# Reading mutations at a minibinder's interface with PatD

The target is the heterocyst frequency control protein PatD, from Cyanobacteriota.

Target sequence: MSKDKILYIDSKPTRARMLPLLHFQQYQAFQQALEQLLQTITLADGQEAGLREGYQNVQLLFKRQISALSAEDFAPEHAPRWQSLQTEIYKQMRLLETDMMLLQASRSSATSQRRVLSVRDRLNTLIQYCEALLQL

Starting binder: SDKEIIKILKYEKKELSKIMNKYIEEYATNFDSGNGPILRKKILGLAMTIDSHEGKENYLKEKIAQ

Co-folded model of the target and the binder:
Amino acid sequence: MSKDKILYIDSKPTRARMLPLLHFQQYQAFQQALEQLLQTITLADGQEAGLREGYQNVQLLFKRQISALSAEDFAPEHAPRWQSLQTEIYKQMRLLETDMMLLQASRSSATSQRRVLSVRDRLNTLIQYCEALLQL
Amino acid sequence: SDKEIIKILKYEKKELSKIMNKYIEEYATNFDSGNGPILRKKILGLAMTIDSHEGKENYLKEKIAQ
């Protein structure tokens, strides 16, 4: 019996047909966490507690669920495209980590404001990669 | 003079930023290497020095504008 019989998304022409259902749900949850963090930093008032909590949630989902996915979970004809997007997401997550380090080290309001914009740009880039991946 | 000090601070910020950006790129592209913690420490240290330079520069600029 195929290991994917119950959980595998059928091949119908929808934006989710190239991902297993479980993996689609994991990327969807990851995107939602990114959007929540983007909203938190945009409000600018949820300072250390709200921002750190949102960032930790994004990192947890990425580390535990997203980075654990492998090409073996996907049909061979889709694995290279998935791998390319996953590698880009990993790179952007490392860049987000440095953006957050620099933001948290900021000693002036002017520096913090510049670095908030950098974090927002990074989050938008990550969200765009998630959207592209969910449309495979 | 304060203006000469500002010029030195701007130059040093630019050079330190180049070095920091090089470490950031290495950190982002060499995610399989074991030197991640070392790179994060270097990035943070450079960021703190750059921010200190910016603070000194801004103080001197305000002093001159008085």

Every structure and outcome here is a computed prediction, with no experiment to confirm it.

## Design 1: L44E/M48L

Problem: On the binder's second helix, L44 grazes target M101 and A105, and M48 grazes target R107. After L44E/M48L, is the binder predicted to hold PatD more or less avidly?

Solution: More avidly, it seems, so this becomes the parent sequence, the base for further mutations until a design outranks it. L48 rests against target A105, while E44 makes no lasting contact. The new nonpolar packing may help, but the two mutations' effects cannot be separated.

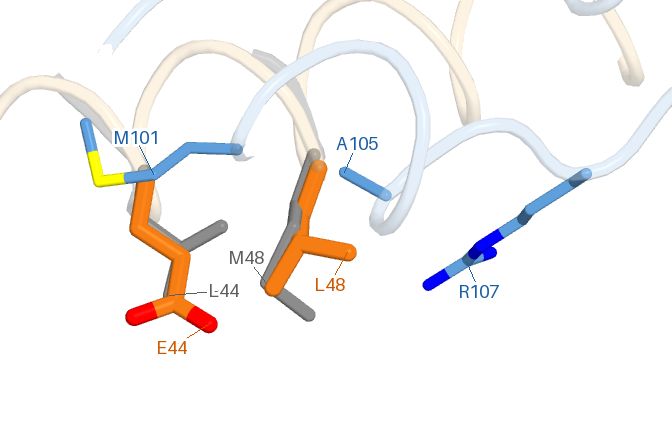
L44E/M48L beside target M101, A105 and R107, with old side chains gray, new ones orange and target residues blue. These views use one predicted model apiece and draw its polar contacts as dashes; only those that persist from model to model count as bonds in the text.

## Design 2: F31P/A65K

Problem: The binder's loop residue F31 lies against target Y90, K91 and R94, while A65, on the second helix, has no stable partner. Would F31P/A65K help or hurt the interaction?

Solution: Hurt, and badly, the prediction says. P31 still meets target Y90 and R94 but loses K91, while binder D51 picks up target S106. Proline probably offers too little surface or constrains the loop, though A65K may contribute.

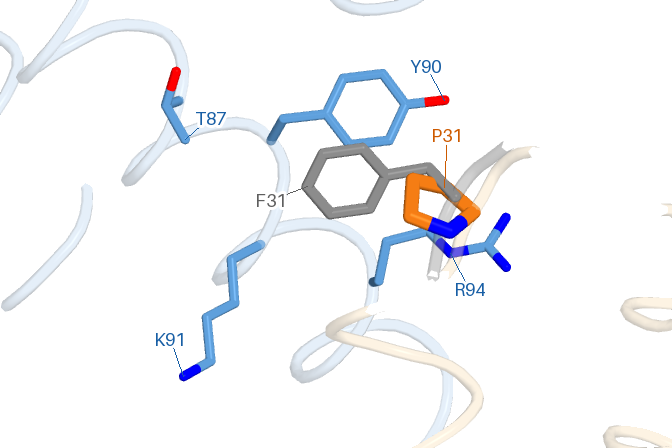
F31P with target T87, Y90, K91 and R94.

## Design 3: Y27T

Problem: Y27, on the binder's first helix, presses against target R94, E97 and T98. It hydrogen-bonds to E97 and, through its own backbone, to R94. Is Y27T an upgrade over the parent sequence?

Solution: No, it is a large predicted downgrade, and the binder can no longer be placed reliably. A short, branched threonine presumably cannot cover the surface that the ring spans.

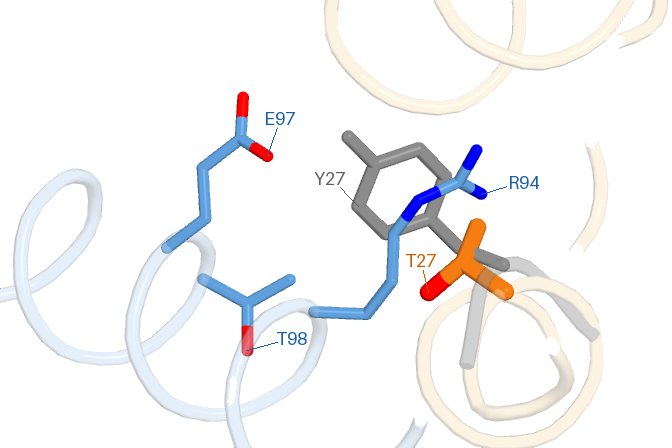
Y27T overlaid on the parent's pose, with target R94, E97 and T98.

## Design 4: I24V/Y27I

Problem: Binder I24 sits against target T98, one helical turn from Y27 and its contacts with target R94, E97 and T98. Is I24V/Y27I worth pursuing?

Solution: No, predicted binding is far worse, with no dependable pose. Both new residues are hydrophobic but smaller, which suggests that this patch needs size and shape as well as greasiness.

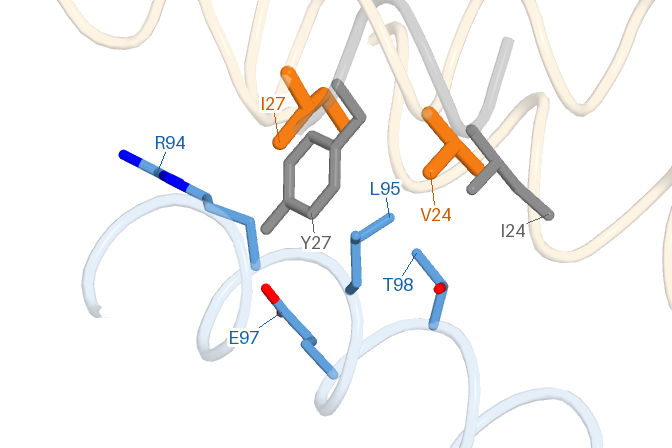
I24V/Y27I with target R94, L95, E97 and T98.

## Design 5: A28E/A47E

Problem: The binder's first helix brings A28 against target L95, and its second brings A47 against target L102. Following A28E/A47E, how does it compare with the parent sequence?

Solution: It is expected to bind far worse, and its placement is uncertain. Either glutamate could crowd a target leucine and bury a charge against a nonpolar surface.

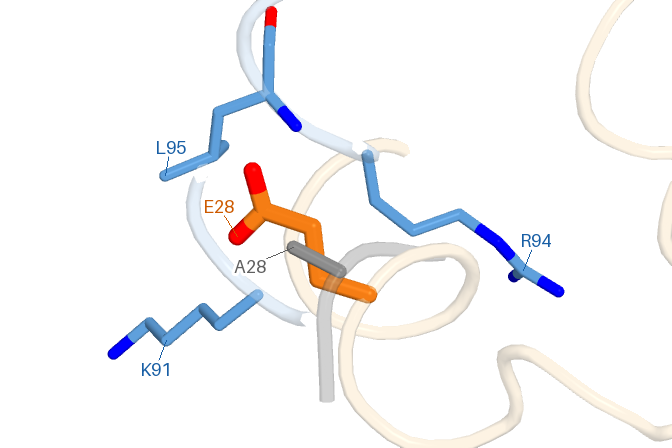
A28E overlaid on the parent's pose, with target K91, R94 and L95.

## Design 6: M20I/I43Q

Problem: Binder M20, on the first helix, touches target L102, and I43, on the second, touches target M101. What is the net effect of M20I/I43Q?

Solution: A large net loss in predicted binding, with no trustworthy complex to inspect. Isoleucine may lack methionine's flexible reach, or glutamine may be too polar for target M101.

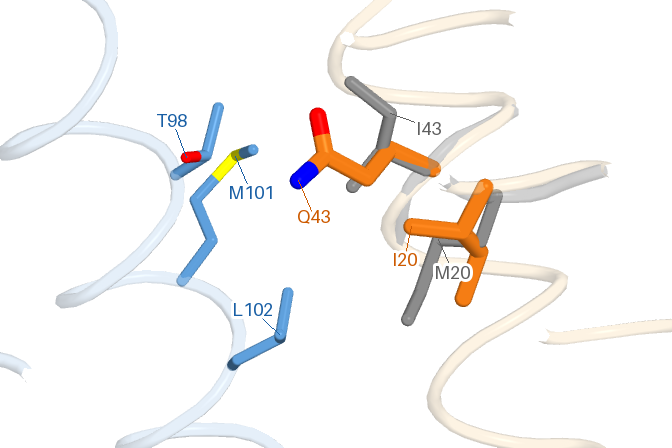
M20I/I43Q overlaid on the parent's pose, with target T98, M101 and L102.

## Design 7: I5T

Problem: I5, early in the binder's first helix, makes no consistent contact with PatD. After I5T, does the binder bind more or less avidly?

Solution: Apparently neither; predicted binding looks about the same, and the parent sequence stays. T5 also has no target partner, which probably explains the tolerance.

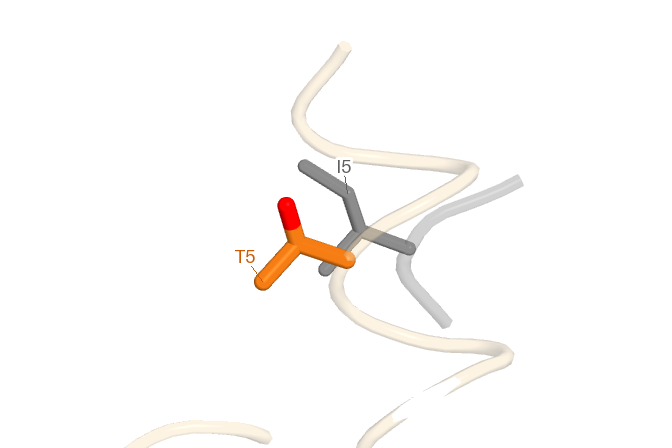
I5T, with no target residue near enough to draw.

## Design 8: Y27K/L48D

Problem: Binder Y27 covers target R94, E97 and T98, while L48 leans on target A105. Would Y27K/L48D help or hurt?

Solution: Hurt, severely, in the prediction, and no convincing pose emerges. Lysine could in principle pair with target E97, but it lacks a ring and may repel target R94. Aspartate may also suit target A105 poorly.

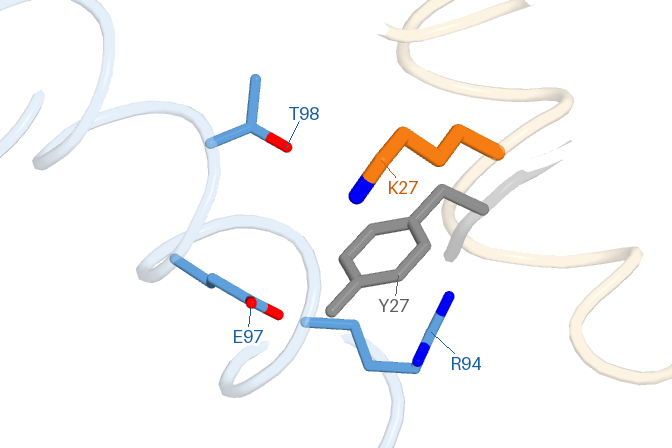
Y27K with target R94, E97 and T98.

## Design 9: I24L/D51Y

Problem: Binder I24 contacts target T98. On the second helix, D51 touches target R107 and forms a salt bridge with target R115. Is I24L/D51Y an upgrade?

Solution: No, it is a steep computed downgrade that leaves the binding mode unresolved. Tyrosine cannot supply the charge for that salt bridge, and leucine branches differently from isoleucine. Either change could be responsible.

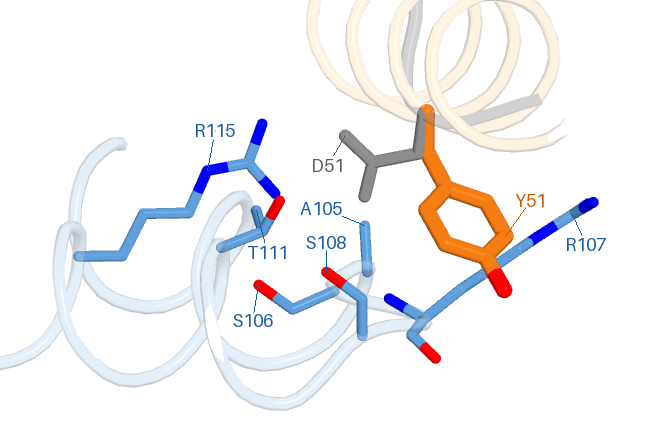
D51Y overlaid on the parent's pose, with target A105, S106, R107, S108, T111 and R115.

## Design 10: I24A

Problem: Now binder I24, the partner of target T98, changes alone. Is I24A worth pursuing?

Solution: No, it is predicted to bind far worse. A24 still touches target T98, but Y27 loses its contact there. Binder A28, I43 and D51 newly meet target K91, T98 and S106, respectively. These shifts suggest that isoleucine's bulk sets how the surrounding interface seats.

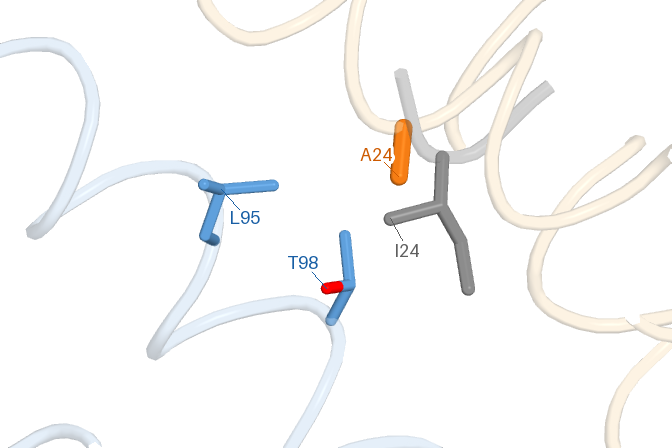
I24A with target L95 and T98.

## Design 11: Y27F

Problem: Binder Y27 lies across target R94, E97 and T98 and hydrogen-bonds to E97. Following Y27F, which removes only the hydroxyl, how does binding compare?

Solution: Modelled binding is comparable, and the parent sequence keeps tyrosine. F27 retains the packing and the backbone hydrogen bond to target R94, losing only the bond to E97. The ring therefore seems to matter much more than its hydroxyl.

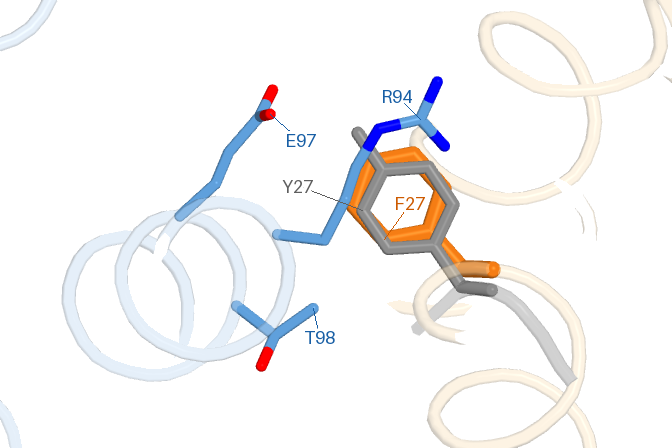
Y27F with target R94, E97 and T98.

## Design 12: F31P/H53F

Problem: Binder F31 nestles against target Y90, K91 and R94, while H53, on the second helix, has no regular contact. What is the net effect of F31P/H53F?

Solution: A net loss in predicted binding. P31 again keeps target Y90 and R94 without K91, F53 finds no partner, and binder D51 gains a hydrogen bond to the backbone of target R107. Two losses sharing F31P cast suspicion on proline, though neither isolates it.

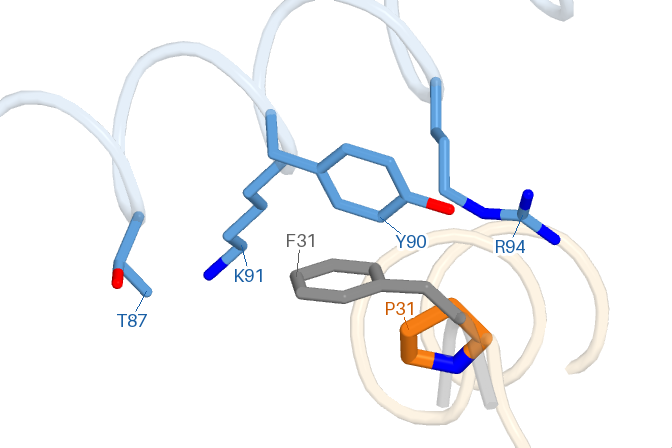
F31P beside target T87, Y90, K91 and R94.

## Design 13: E44L/L48K

Problem: Binder E44 has no persistent target contact, and L48 rests on target A105. After E44L/L48K, is binding more or less avid?

Solution: More avid, the prediction suggests, and this becomes the parent sequence. The restored L44 brushes target M101 and A105, while K48 has no stable partner. Only M48K now separates the binder from the start, so lysine appears preferable to methionine there, and packing on target A105 looks dispensable. The contacts do not explain the gain.

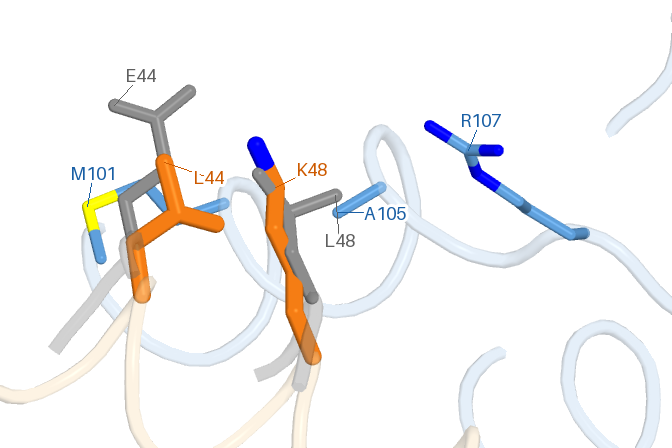
E44L/L48K with target M101, A105 and R107.

## Design 14: G55E

Problem: G55, on the binder's second helix, makes no sustained contact with PatD. Would G55E help or hurt?

Solution: Help, by the prediction, and E55 joins the parent sequence. It forms a salt bridge with target R107, alongside the bridges from binder D51 and E54 to target R115 and R114. Matching another arginine is the likely benefit, and replacing glycine may also steady the helix.

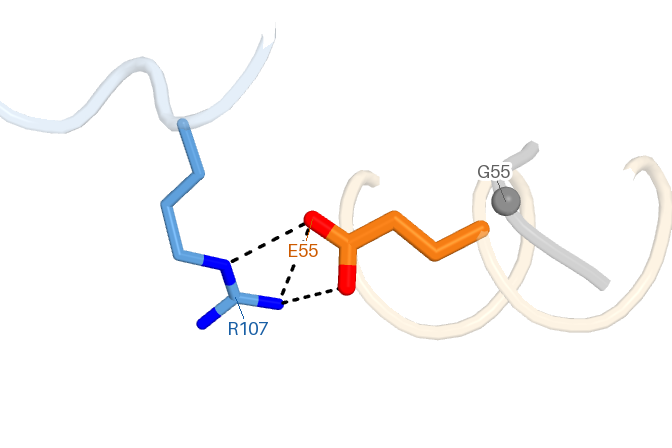
G55E with target R107.

## Design 15: F31I/D51P

Problem: Binder F31 meets target Y90, K91 and R94, and D51 pairs with target R115. Is F31I/D51P an upgrade over the parent sequence?

Solution: No, it is a predicted downgrade. I31 reaches only target Y90 and R94. P51 cannot keep the salt bridge and, like E55, now lies against target R107. Binder E25 and T29 both lose target K91, and E54 loses its bridge to target R114. A smaller loop residue, a proline-distorted helix or both may loosen the fit.

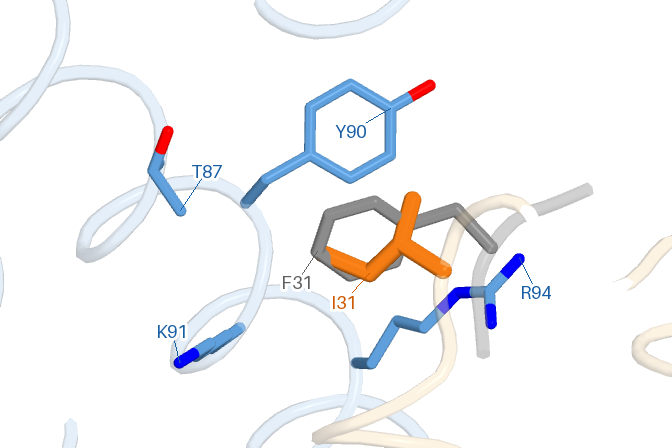
F31I with target T87, Y90, K91 and R94.

## Design 16: Y27W/F31M

Problem: Binder Y27 spans target R94, E97 and T98, and F31 spans target Y90, K91 and R94. Is Y27W/F31M worth pursuing?

Solution: No, computed binding is worse. W27 keeps the packing and trades the hydrogen bond with target E97 for one to the backbone of R94. M31 touches only target Y90, while binder T29 and A47 lose target K91 and L102, respectively. The larger ring may shift the binder, or methionine may poorly replace phenylalanine's flat face.

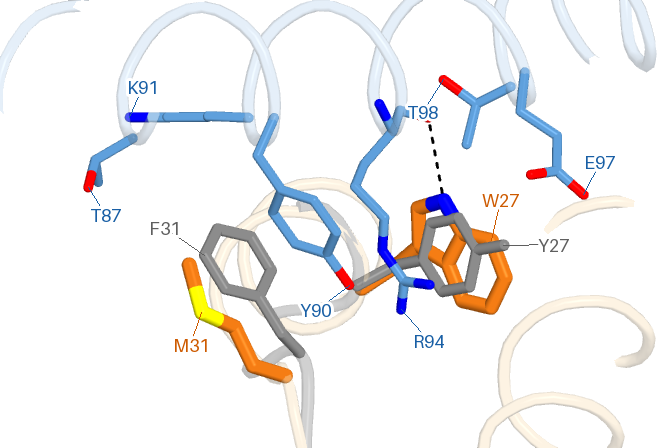
Y27W/F31M with target T87, Y90, K91, R94, E97 and T98.

## Design 17: I24S/E55A

Problem: Binder I24 sits on target T98, and E55 pairs with target R107. Following I24S/E55A, how does the binder compare with the parent sequence?

Solution: It is predicted to bind far worse. S24 only skims target L95 and T98, and A55 loses the salt bridge. Earlier single mutations at both positions suggest that lost bulk and lost charge each play a part.

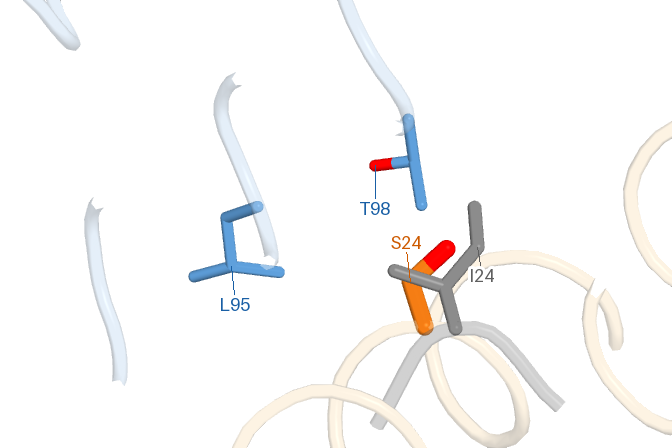
I24S with target L95 and T98.

## Design 18: Y27W/E54Y

Problem: Binder Y27 contacts target R94, E97 and T98, while E54, on the second helix, bridges to target R114. What is the net effect of Y27W/E54Y?

Solution: A large net loss in modelled binding. W27 keeps target R94 and T98 and bonds to the backbone of R94, but leaves E97. Y54 touches target R114 without pairing charges. Binder L44 settles onto target M101, yet M20 and A47 lose target L102, and E55 loses its bridge to target R107. Added bulk and a missing charge plausibly unseat the helices.

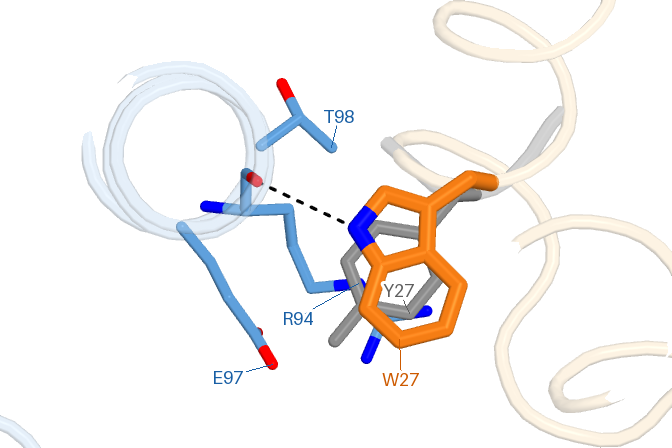
Y27W with target R94, E97 and T98.

## Design 19: S52A

Problem: S52, on the binder's second helix, lightly brushes target R107. After S52A, does the binder bind more or less avidly?

Solution: Apparently neither; expected binding is essentially unchanged, so serine stays. A52 makes no lasting contact, suggesting that the light touch contributes little.

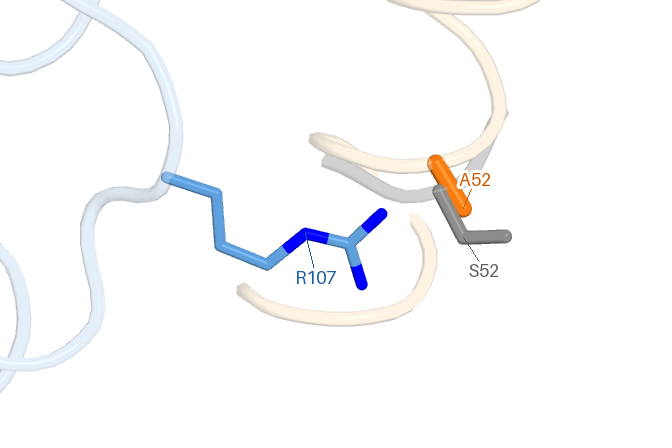
S52A with target R107.

## What PatD wants from a binder

The best design overall is design 14, which differs from the start by M48K/G55E and is predicted to bind far better, with a confidently modelled interface.

Final binder: SDKEIIKILKYEKKELSKIMNKYIEEYATNFDSGNGPILRKKILGLAKTIDSHEEKENYLKEKIAQ

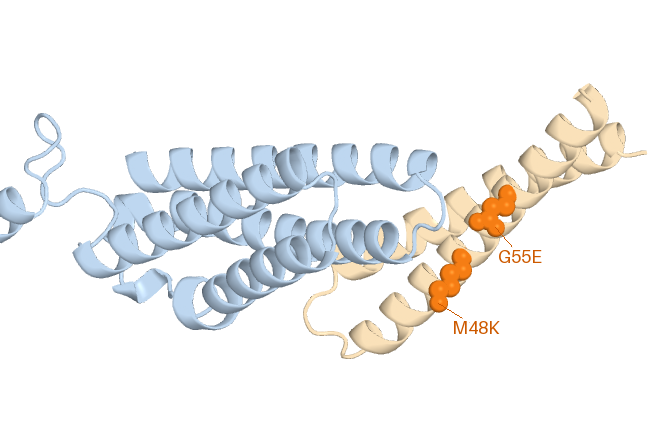
The final complex, with the target pale blue, the binder pale orange and side chains that differ from the start as orange spheres.

The predictions favor a closely fitted core: binder I24 against target T98, and tyrosine or phenylalanine at binder position 27 across target R94, E97 and T98. Paired mutations also support, less directly, keeping binder F31 against target Y90, K91 and R94, small A28 and A47 against target L95 and L102, and nonpolar M20 and I43 against target L102 and M101.

Around that core, they favor complementary charge, with binder D51, E54 and E55 facing target R115, R114 and R107, though only E55 is tested alone. Binder E25 and R40 also bridge to target K91 and E97 but are never varied. Lysine is favored over methionine at binder position 48 for unclear reasons, while positions 5 and 52 tolerate the mutations tried.

The predictions argue against shrinking binder I24 or removing the ring at position 27. On the weaker evidence of paired mutations, they also discourage tryptophan at 27, proline at 31 or 51, charged or polar residues in the nonpolar patch, and giving up the acids that face the target's arginines.